The target is an acetyltransferase (GNAT) family protein from Micromonospora, possibly just one domain of it.

Target sequence: MGVFVVDKPDRPGELAACAVGTIDRRLGGPTNPSGLTGYVYNVVTDPGCRRRGYSRACLEALLEWFAGRGVRKIDLRASADGEPLYRSLGFVAVSGPTMRLNLPPR

Starting nanobody, numbered sequentially along the chain rather than by an antibody scheme: QVQLVESGGGLVQAGGSLRLSCAASGRTDSIYIYGWFRQAPGKEREFVAAIRWYTGSTYYADSVKGRFTISRDNAKNTVYLQMNSLKPEDTAVYYCAAAKGVYTIDGFRDNVDYWGQGTQVTVSS

Folding the sequences together gives this model.
């Protein structure tokens, strides 16, 4: 798991932004022979710290972490607010609906 | 375990250009960030530029943006600093730096693992 943060400039120890990623091993294929897939989640910017490039700083470090581990396929679920940032980093939309099954508790 | 050797420093007139090189050797497979720092006489060492080894993302101090370009040659394990439109205030010893971990650029400044010996750049008016 990779975790990258930026503290608030005036309050060390309080987070301005955070980005978290994980690496999964999946079956390899022609477009991803290693089978390694990165997933970016928990991309958060404190509301008072937005538009200062802090989330971009966290994401650029996280992407370097993925690349250094041989991960070439990296997925995320984009919020509307985050999508322009992800596109600026080279993410592209992929087709297909997201589907979820909720099994009953027990 | 990593050696950094700078070259390309020298004397140049204001408005001129120089290209610094930093050749890395040893166990370089663990290096994620390379950068350049500089230190003028009587001043603290300051950040100039950095490059992420794997993605190639680049970062610059405000004082050099638009004039300096950091680049890399992966095959040669070498980092370059192209310095254009040089000013007398760019006069300093320039140090190559490298970090084994992945950091934000602010984190890199505090976590340099390897330093070169430095190369003198002198810009005359």
């Amino acid at each position: 798991m990779g975790v990258f943060v930026v503290d608030k400039p005036d309050r060390p120890g309080e987070l301005a932004a955070c980005a978290v990623g994980t690496i999964d091993r999946r079956l390899g294929g022609p477009t991803n022979p290693s089978g390694l897939t990165g997933y970016v989640y928990n991309v958060v910017t404190d509301p008072g710290c937005r538009r200062r490039g802090y989330s971009r700083a966290c994401l650029e470090a996280l992407l370097e972490w993925f690349a250094g581990r041989g991960v070439r396929k990296i997925d995320l679920r984009a919020s509307a607010d985050g999508e322009p940032l992800y596109r600026s980093l080279g993410f592209v939309a992929v087709s297909g609906p997201t589907m979820r099954l909720n099994l009953p508790p027990r | 375990q990593v050696q950094l050797v700078e070259s390309g420093g020298g004397l140049v007139q204001a408005g001129g250009s120089l290209r610094l090189s930093c050749a890395a050797s040893g166990r370089t497979d663990s290096i994620y960030i390379y950068g350049w720092f500089r230190q003028a006489p009587g001043k603290e060492r300051e950040f100039v530029a950095a490059i992420r080894w794997y993605t190639g993302s680049t970062y610059y101090a405000d004082s050099v943006k638009g004039r300096f370009t950091i680049s890399r040659d992966n095959a040669k394990n070498t980092v370059y600093l192209q310095m254009n439109s040089l000013k007398p205030e760019d006069t300093a010893v320039y140090y190559c730096a490298a970090a084994k971990g992945v950091y934000t650029i602010d984190g890199f400044r505090d976590n340099v693992d390897y330093w070169g010996q430095g190369t003198q750049v002198t810009v005359s008016s």

None of these binders has been made or assayed, so every structure and every effect on binding is a computed prediction.

We begin in the binder's CDR3 with p.Tyr103Arg, replacing a tyrosine that only grazes the target's Ala61. The calculation has no real preference between the two, and the starting design remains the running best. Arginine makes the same faint contact. Probably this position lies far enough out that a long, positive side chain can stand in for the ring.

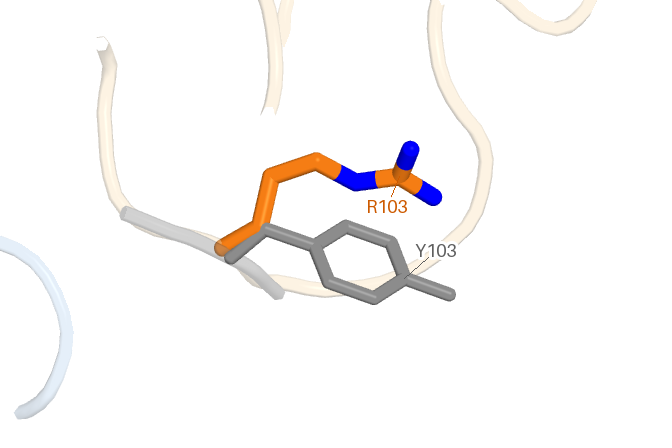
The p.Tyr103Arg site, with no target residue near enough to draw; in the close-ups the old side chain is gray, the new one orange and target residues blue. The close-ups each come from a single predicted structure, whose polar contacts are dashed; only those that persist from model to model count as bonds in the text.

Now to CDR2 and p.Arg52Ser. The arginine lies against Ala61 and Glu64, on a helical stretch of the target. This mutant is a poorer predicted binder, and we keep the arginine. The model cannot place the mutant with confidence, so we have no new contacts to read. Serine is presumably too short to cover the surface that arginine reaches.

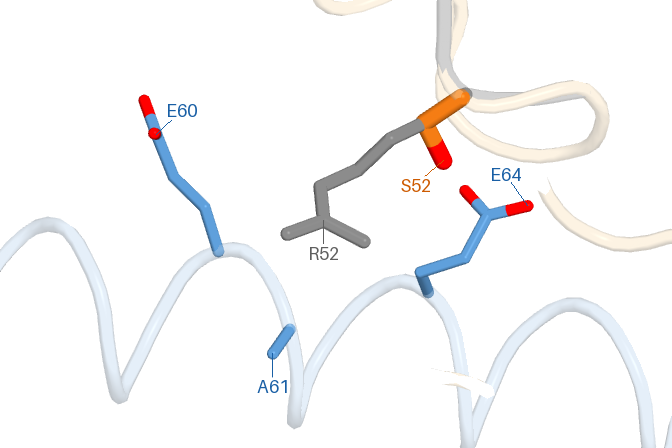
The p.Arg52Ser mutant laid onto the earlier design's pose, with target Glu60, Ala61 and Glu64.

Two positions along the same loop comes p.Tyr54Asn. This tyrosine makes a backbone hydrogen bond to the target's Glu64 and rests against Glu64, Ala67 and Gly68. With asparagine, the design is far less likely to bind, by the model, and the mutation is dropped. No reliable pose emerges. Alanine and glycine leave a shallow patch on a helix, and my inference is that a broad ring covers it much better than a small polar amide can.

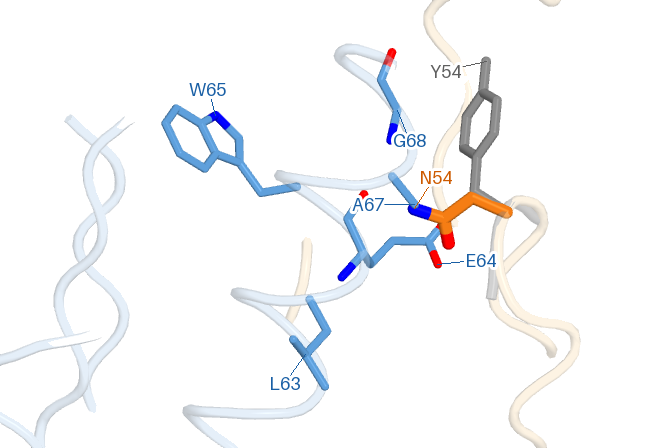
The p.Tyr54Asn mutant laid onto the earlier design's pose, with target Leu63, Glu64, Trp65, Ala67 and Gly68.

Still in CDR2, take p.Ser57Phe, where the serine has no consistent contact with the target. The modelled interface improves, and this mutant becomes the running best. The phenylalanine reaches the target's Glu60, Leu63 and Leu89. Leucines are natural partners for an aromatic ring, as is the carbon stem of a glutamate, so the gain likely comes from burying nonpolar surface that serine leaves uncovered.

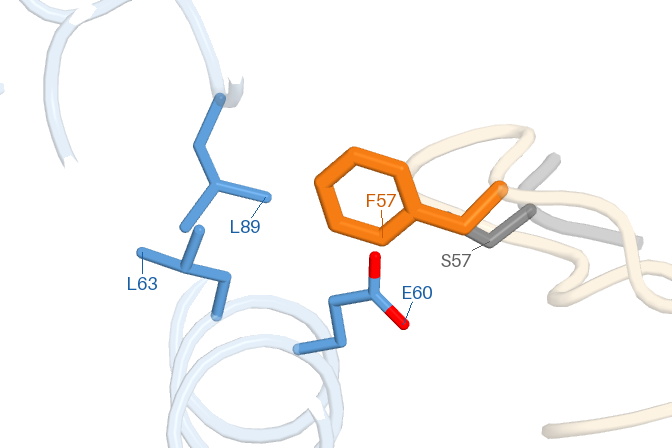
The p.Ser57Phe site, with target Glu60, Leu63 and Leu89.

Back in CDR3, p.Val102Asn changes a valine nestled among the target's Phe4, on a strand, and the helical residues Ala61, Glu64 and Trp65. The calculation disfavors it, so valine stays. Asparagine still meets Phe4 and Glu64, and it forms a hydrogen bond to the backbone of Ala61. But the packing against Ala61 and Trp65 is gone, and the binder's Tyr32 loses its contact with the target's Gly68. A new hydrogen bond apparently does not pay for putting a polar group into this largely hydrophobic spot.

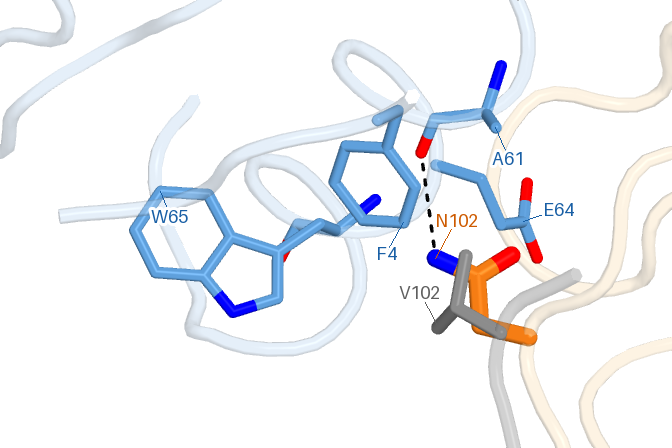
The p.Val102Asn site, with target Phe4, Ala61, Glu64 and Trp65.

We return to the arginine that lies against the target's Ala61 and Glu64, this time with p.Arg52Tyr. The mutant is expected to be a stronger binder, and it takes over as the running best. Tyrosine keeps those contacts and extends to Glu60. You might expect a positive charge to be ideal beside glutamates, but the arginine shows no salt bridge with them. What seems to count is how well the side chain covers this face of the helix.

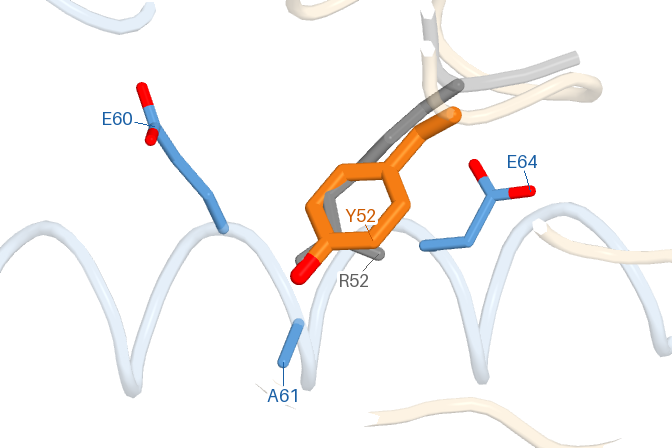
The p.Arg52Tyr site, with target Glu60, Ala61 and Glu64.

What about p.Tyr52Met, which replaces that new ring spanning the target's Glu60, Ala61 and Glu64? Predicted binding is essentially unchanged, and the running best keeps its tyrosine. Methionine touches the same residues. That suggests neither the ring nor the hydroxyl is essential, and that a long, flexible, nonpolar chain can do the same job.

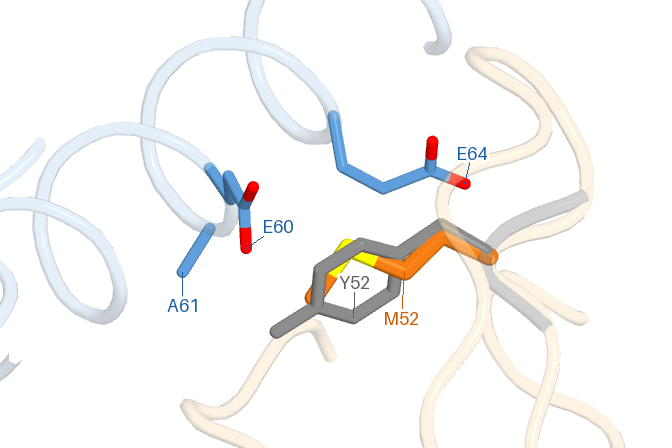
The p.Tyr52Met site, with target Glu60, Ala61 and Glu64.

Next door is p.Trp53Arg. The tryptophan's link to the target is a backbone hydrogen bond to Glu64. The modelled interface neither improves nor deteriorates, and we continue with tryptophan. Arginine makes the same bond. Since the interaction runs through the main chain, it makes sense that two such different side chains are interchangeable.

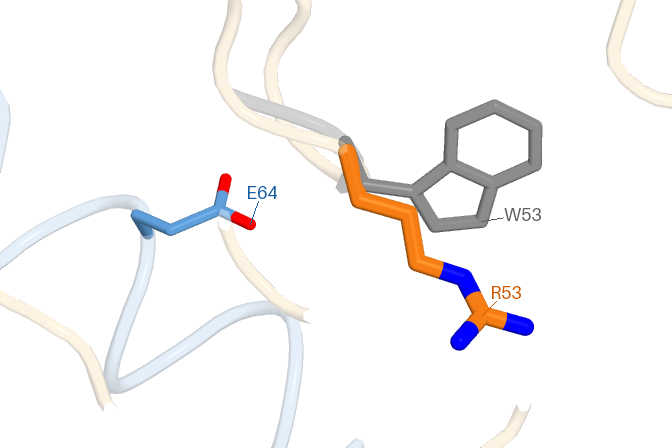
The p.Trp53Arg site, with target Glu64.

Now four mutations arrive together: p.Tyr32Ala in CDR1, p.Tyr54Arg in CDR2, and p.Tyr103Asn and p.Thr104Ile in CDR3. In the running best, Tyr32 leans on the target's Glu64 and Gly68 and hydrogen bonds to Arg69, while Tyr54 has its backbone bond to Glu64 and covers Glu64, Ala67 and Gly68. Tyr103 grazes Ala61, and Thr104 brushes Val5, Val6, Ala57 and Ala61. The combination is a poorer predicted binder, and none of it is kept.

The binder's Ala32 hardly reaches Glu64, Asn103 and Ile104 make no lasting contact, and Trp53 loses its backbone bond. Arg54, on the other hand, preserves the tyrosine's contacts and adds a salt bridge with the target's Glu64. Losing the ring at position 32 is a plausible cause, but this mutant cannot separate the four effects.

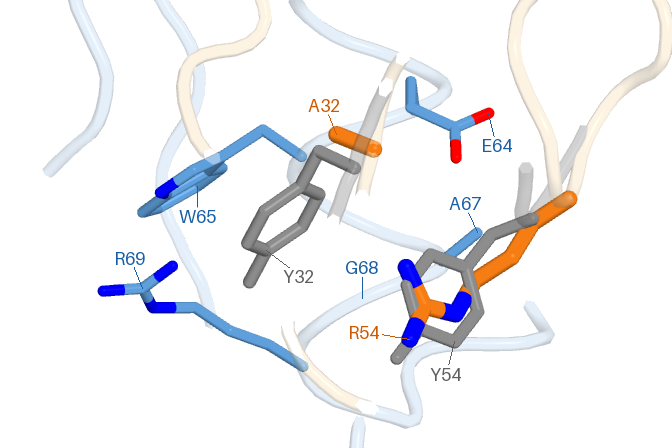
The p.Tyr54Arg and p.Tyr32Ala sites, with target Glu64, Trp65, Ala67, Gly68 and Arg69.

With p.Ile105Leu, we change a CDR3 residue that has no steady partner on the target. The mutant is about as likely to bind, by the model, so the running best stands. Leucine finds no partner either, and swapping isomers away from the contact surface would be expected to matter little.

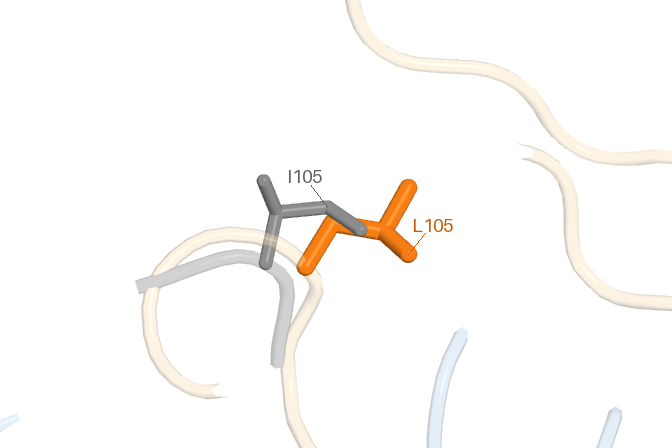
The p.Ile105Leu site, with no target residue near enough to draw.

Here is p.Tyr32Gly, a single mutation of the CDR1 tyrosine that contacts the target's Glu64, Gly68 and Arg69. It is expected to be a weaker binder, and we set it aside. Glycine retains only a faint touch on Glu64, with the packing and the hydrogen bond to Arg69 both gone. It may also loosen the loop. But alanine loses the same contacts in the four-mutation design, so the simplest reading is that this position needs a side chain large enough to reach the helix.

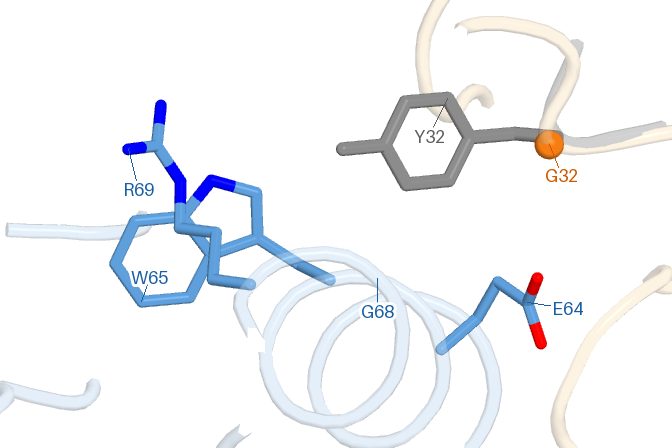
The p.Tyr32Gly site, with target Glu64, Trp65, Gly68 and Arg69.

We revisit the valine among the target's Phe4, Ala61, Glu64 and Trp65 with p.Val102Leu. The calculation rates the two designs about equally, and valine is retained. Leucine sits against Phe4, Glu64 and Trp65, though no longer against Ala61. Set this beside the asparagine result, and the site appears to care more about nonpolar character than about exact shape.

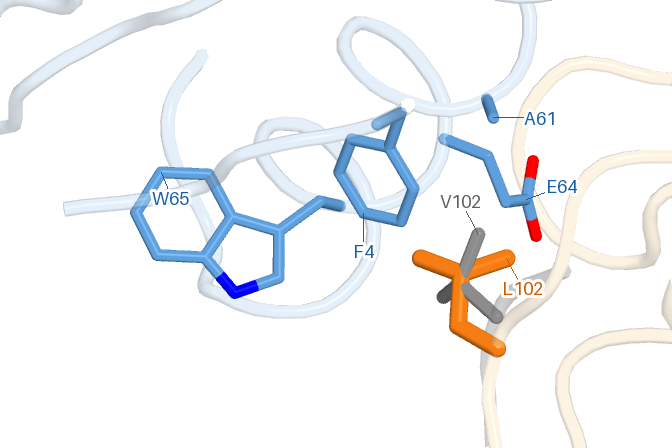
The p.Val102Leu site, with target Phe4, Ala61, Glu64 and Trp65.

In CDR2 again, consider p.Thr55Asn. The threonine presses against the target's Leu63 and Glu64, and it hydrogen bonds to Glu64 through both backbone and side chain. The modelled interface deteriorates sharply, and the mutation goes no further. There is no trustworthy pose to inspect. Asparagine can form hydrogen bonds too, so I suspect the trouble is that its amide offers little nonpolar surface to Leu63.

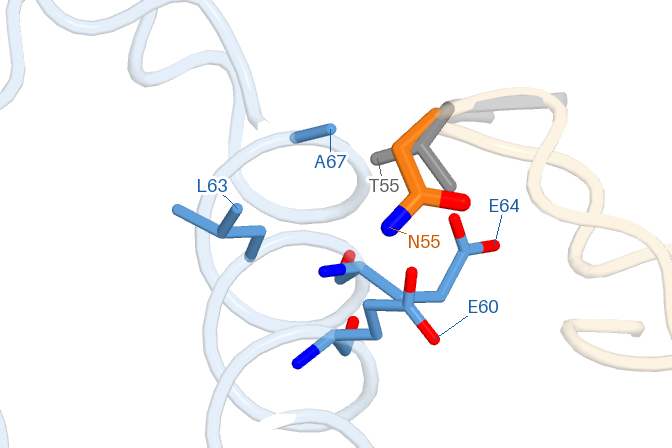
The p.Thr55Asn mutant laid onto the earlier design's pose, with target Glu60, Leu63, Glu64 and Ala67.

Then p.Tyr52His exchanges one ring for another over the target's Glu60, Ala61 and Glu64. This is a much poorer predicted binder, and tyrosine holds its place. The model settles on no dependable arrangement, so any explanation is tentative. Histidine is shorter than tyrosine and more polar than either tyrosine or methionine, and it lacks arginine's long carbon stem. Reach and nonpolar surface would account for the series better than aromaticity does.

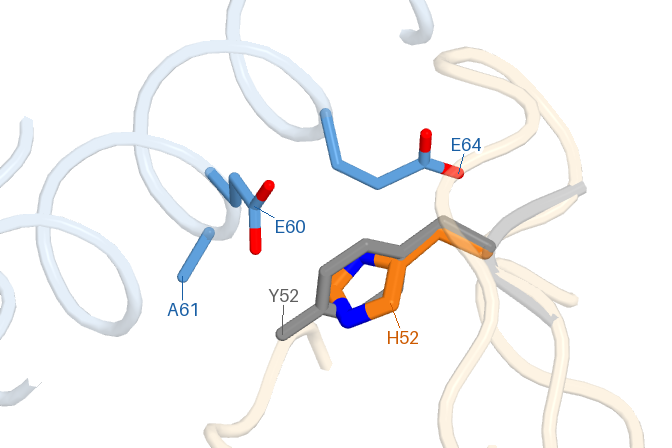
The p.Tyr52His mutant laid onto the earlier design's pose, with target Glu60, Ala61 and Glu64.

Our next mutation is p.Tyr103Asp, at the CDR3 tyrosine that just grazes the target's Ala61. The calculation strongly disfavors it, and the running best is unchanged. Aspartate makes the same slight contact, but the binder's pose shifts. The local contacts don't explain so large an effect. One possibility is that a negative charge is unwelcome near the target's Glu60 and Glu64, which would fit the earlier tolerance of arginine.

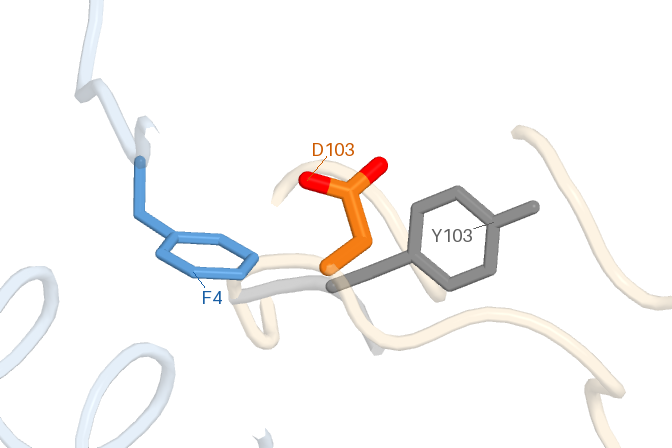
The p.Tyr103Asp site, with target Phe4.

Another group follows: p.Tyr54Phe and p.Phe57Ser in CDR2, with p.Asp106Ser and p.Val112Ile in CDR3. Tyr54 bonds through the backbone to the target's Glu64 and covers Glu64, Ala67 and Gly68. Phe57 lies against Glu60, Leu63 and Leu89, and the two CDR3 residues have no regular contact. Overall, predicted binding stays about level, and we carry none of these forward.

The binder's Phe54 reproduces the tyrosine's contacts, suggesting that the hydroxyl is dispensable. Ser57 only brushes the target's Glu60, and Ser106 and Ile112 remain out of contact. Given the earlier gain from Phe57, you might expect its removal to cost something. The other mutations may compensate, but the contacts don't show how.

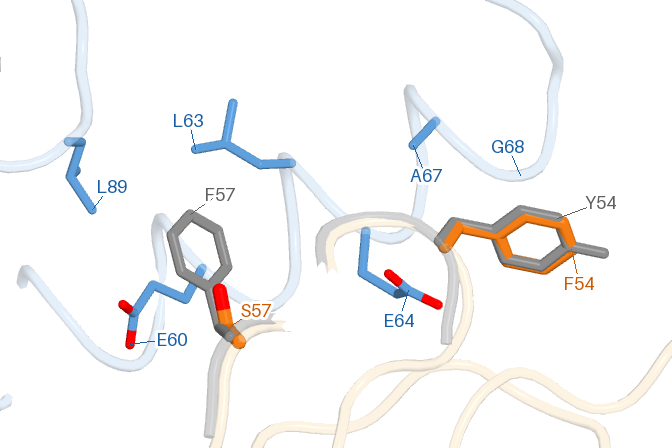
The p.Tyr54Phe and p.Phe57Ser sites, with target Glu60, Leu63, Glu64, Ala67, Gly68 and Leu89.

Now we combine p.Trp53Arg and p.Thr55Leu in CDR2 with p.Lys100Ser and p.Ile105Leu in CDR3. Trp53 has its backbone bond to the target's Glu64. Thr55 meets Leu63 and Glu64, with backbone and side-chain hydrogen bonds to the latter, while Lys100 and Ile105 have no stable contact. This mutant is favored by the calculation, and all four mutations enter the running best.

The binder's Arg53 keeps the backbone bond, and Ser100 and Leu105 stay clear of the target. Leu55 gives up the side-chain hydrogen bond, but keeps the backbone one and extends its packing to the target's Ala67. Because p.Trp53Arg and p.Ile105Leu each make little difference alone, the added nonpolar contact is an appealing explanation. Still, p.Thr55Leu is not tried alone, and p.Lys100Ser or the combination could contribute.

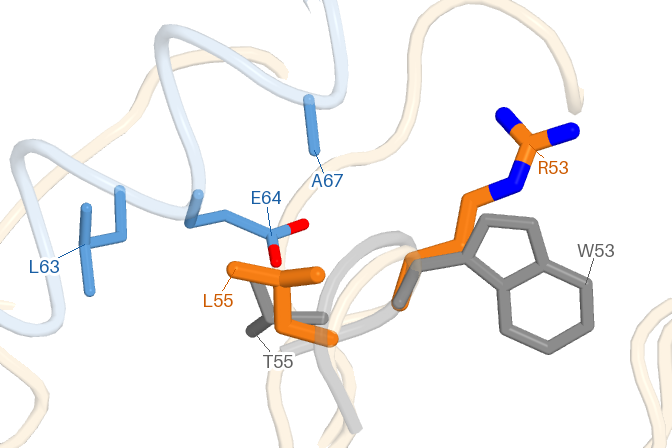
The p.Thr55Leu and p.Trp53Arg sites, with target Leu63, Glu64 and Ala67.

On that background comes p.Tyr54Pro, at the tyrosine that covers the target's Glu64, Ala67 and Gly68 and bonds to Glu64 through the backbone. The mutant is expected to be a far weaker binder, so tyrosine stays. The model finds no convincing way to seat it. Proline has no backbone NH to donate, restricts the loop's shape and lacks the broad ring, and any of these could be responsible.

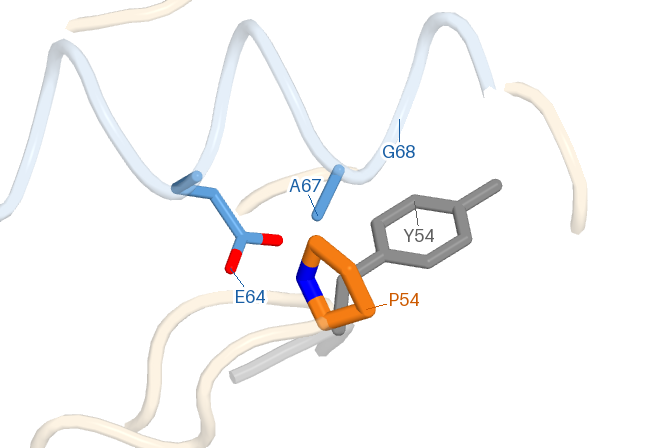
The p.Tyr54Pro mutant laid onto the earlier design's pose, with target Glu64, Ala67 and Gly68.

The best design overall therefore carries p.Arg52Tyr, p.Trp53Arg, p.Thr55Leu, p.Ser57Phe, p.Lys100Ser and p.Ile105Leu. It is a far better predicted binder than the starting nanobody, although confidence in its modelled interface is only moderate.

Final sequence: QVQLVESGGGLVQAGGSLRLSCAASGRTDSIYIYGWFRQAPGKEREFVAAIYRYLGFTYYADSVKGRFTISRDNAKNTVYLQMNSLKPEDTAVYYCAAASGVYTLDGFRDNVDYWGQGTQVTVSS

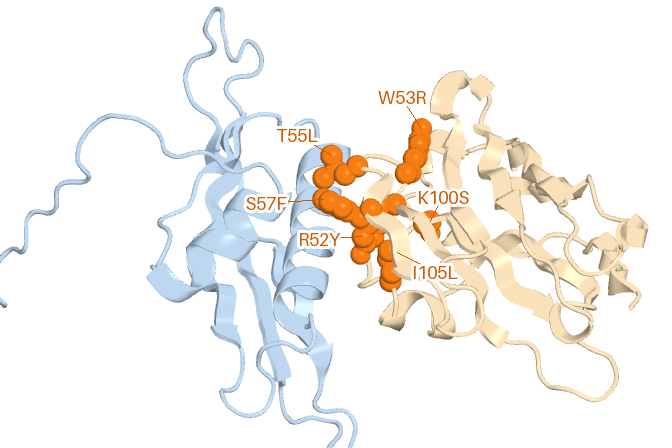
The whole final complex, with the target pale blue, the binder pale orange and the side chains that differ from the start as orange spheres.

So what does this target want? The predictions favor covering its helical surface from Glu60 to Gly68, along with nearby Phe4 and Leu89. The target's Glu64 is the hub, receiving backbone hydrogen bonds from binder positions 53, 54 and 55 while side chains pack around it.

On the binder, the predictions favor a large residue such as tyrosine at 32, and tyrosine or methionine at 52. Position 53 accepts tryptophan or arginine. Position 54 suits tyrosine, and probably phenylalanine, while arginine there remains unresolved. Position 55 takes threonine or leucine, with leucine supported only in combination. Phenylalanine is favored at 57, though one combined mutant does as well without it, and 102 suits valine or leucine.

The calculations argue against glycine, and probably alanine, at 32, serine or histidine at 52, proline at 54, asparagine at 54, 55 or 102, and aspartate at 103. Even with glutamates at the center of this site, what they mostly favor is nonpolar side-chain coverage around an intact set of backbone hydrogen bonds.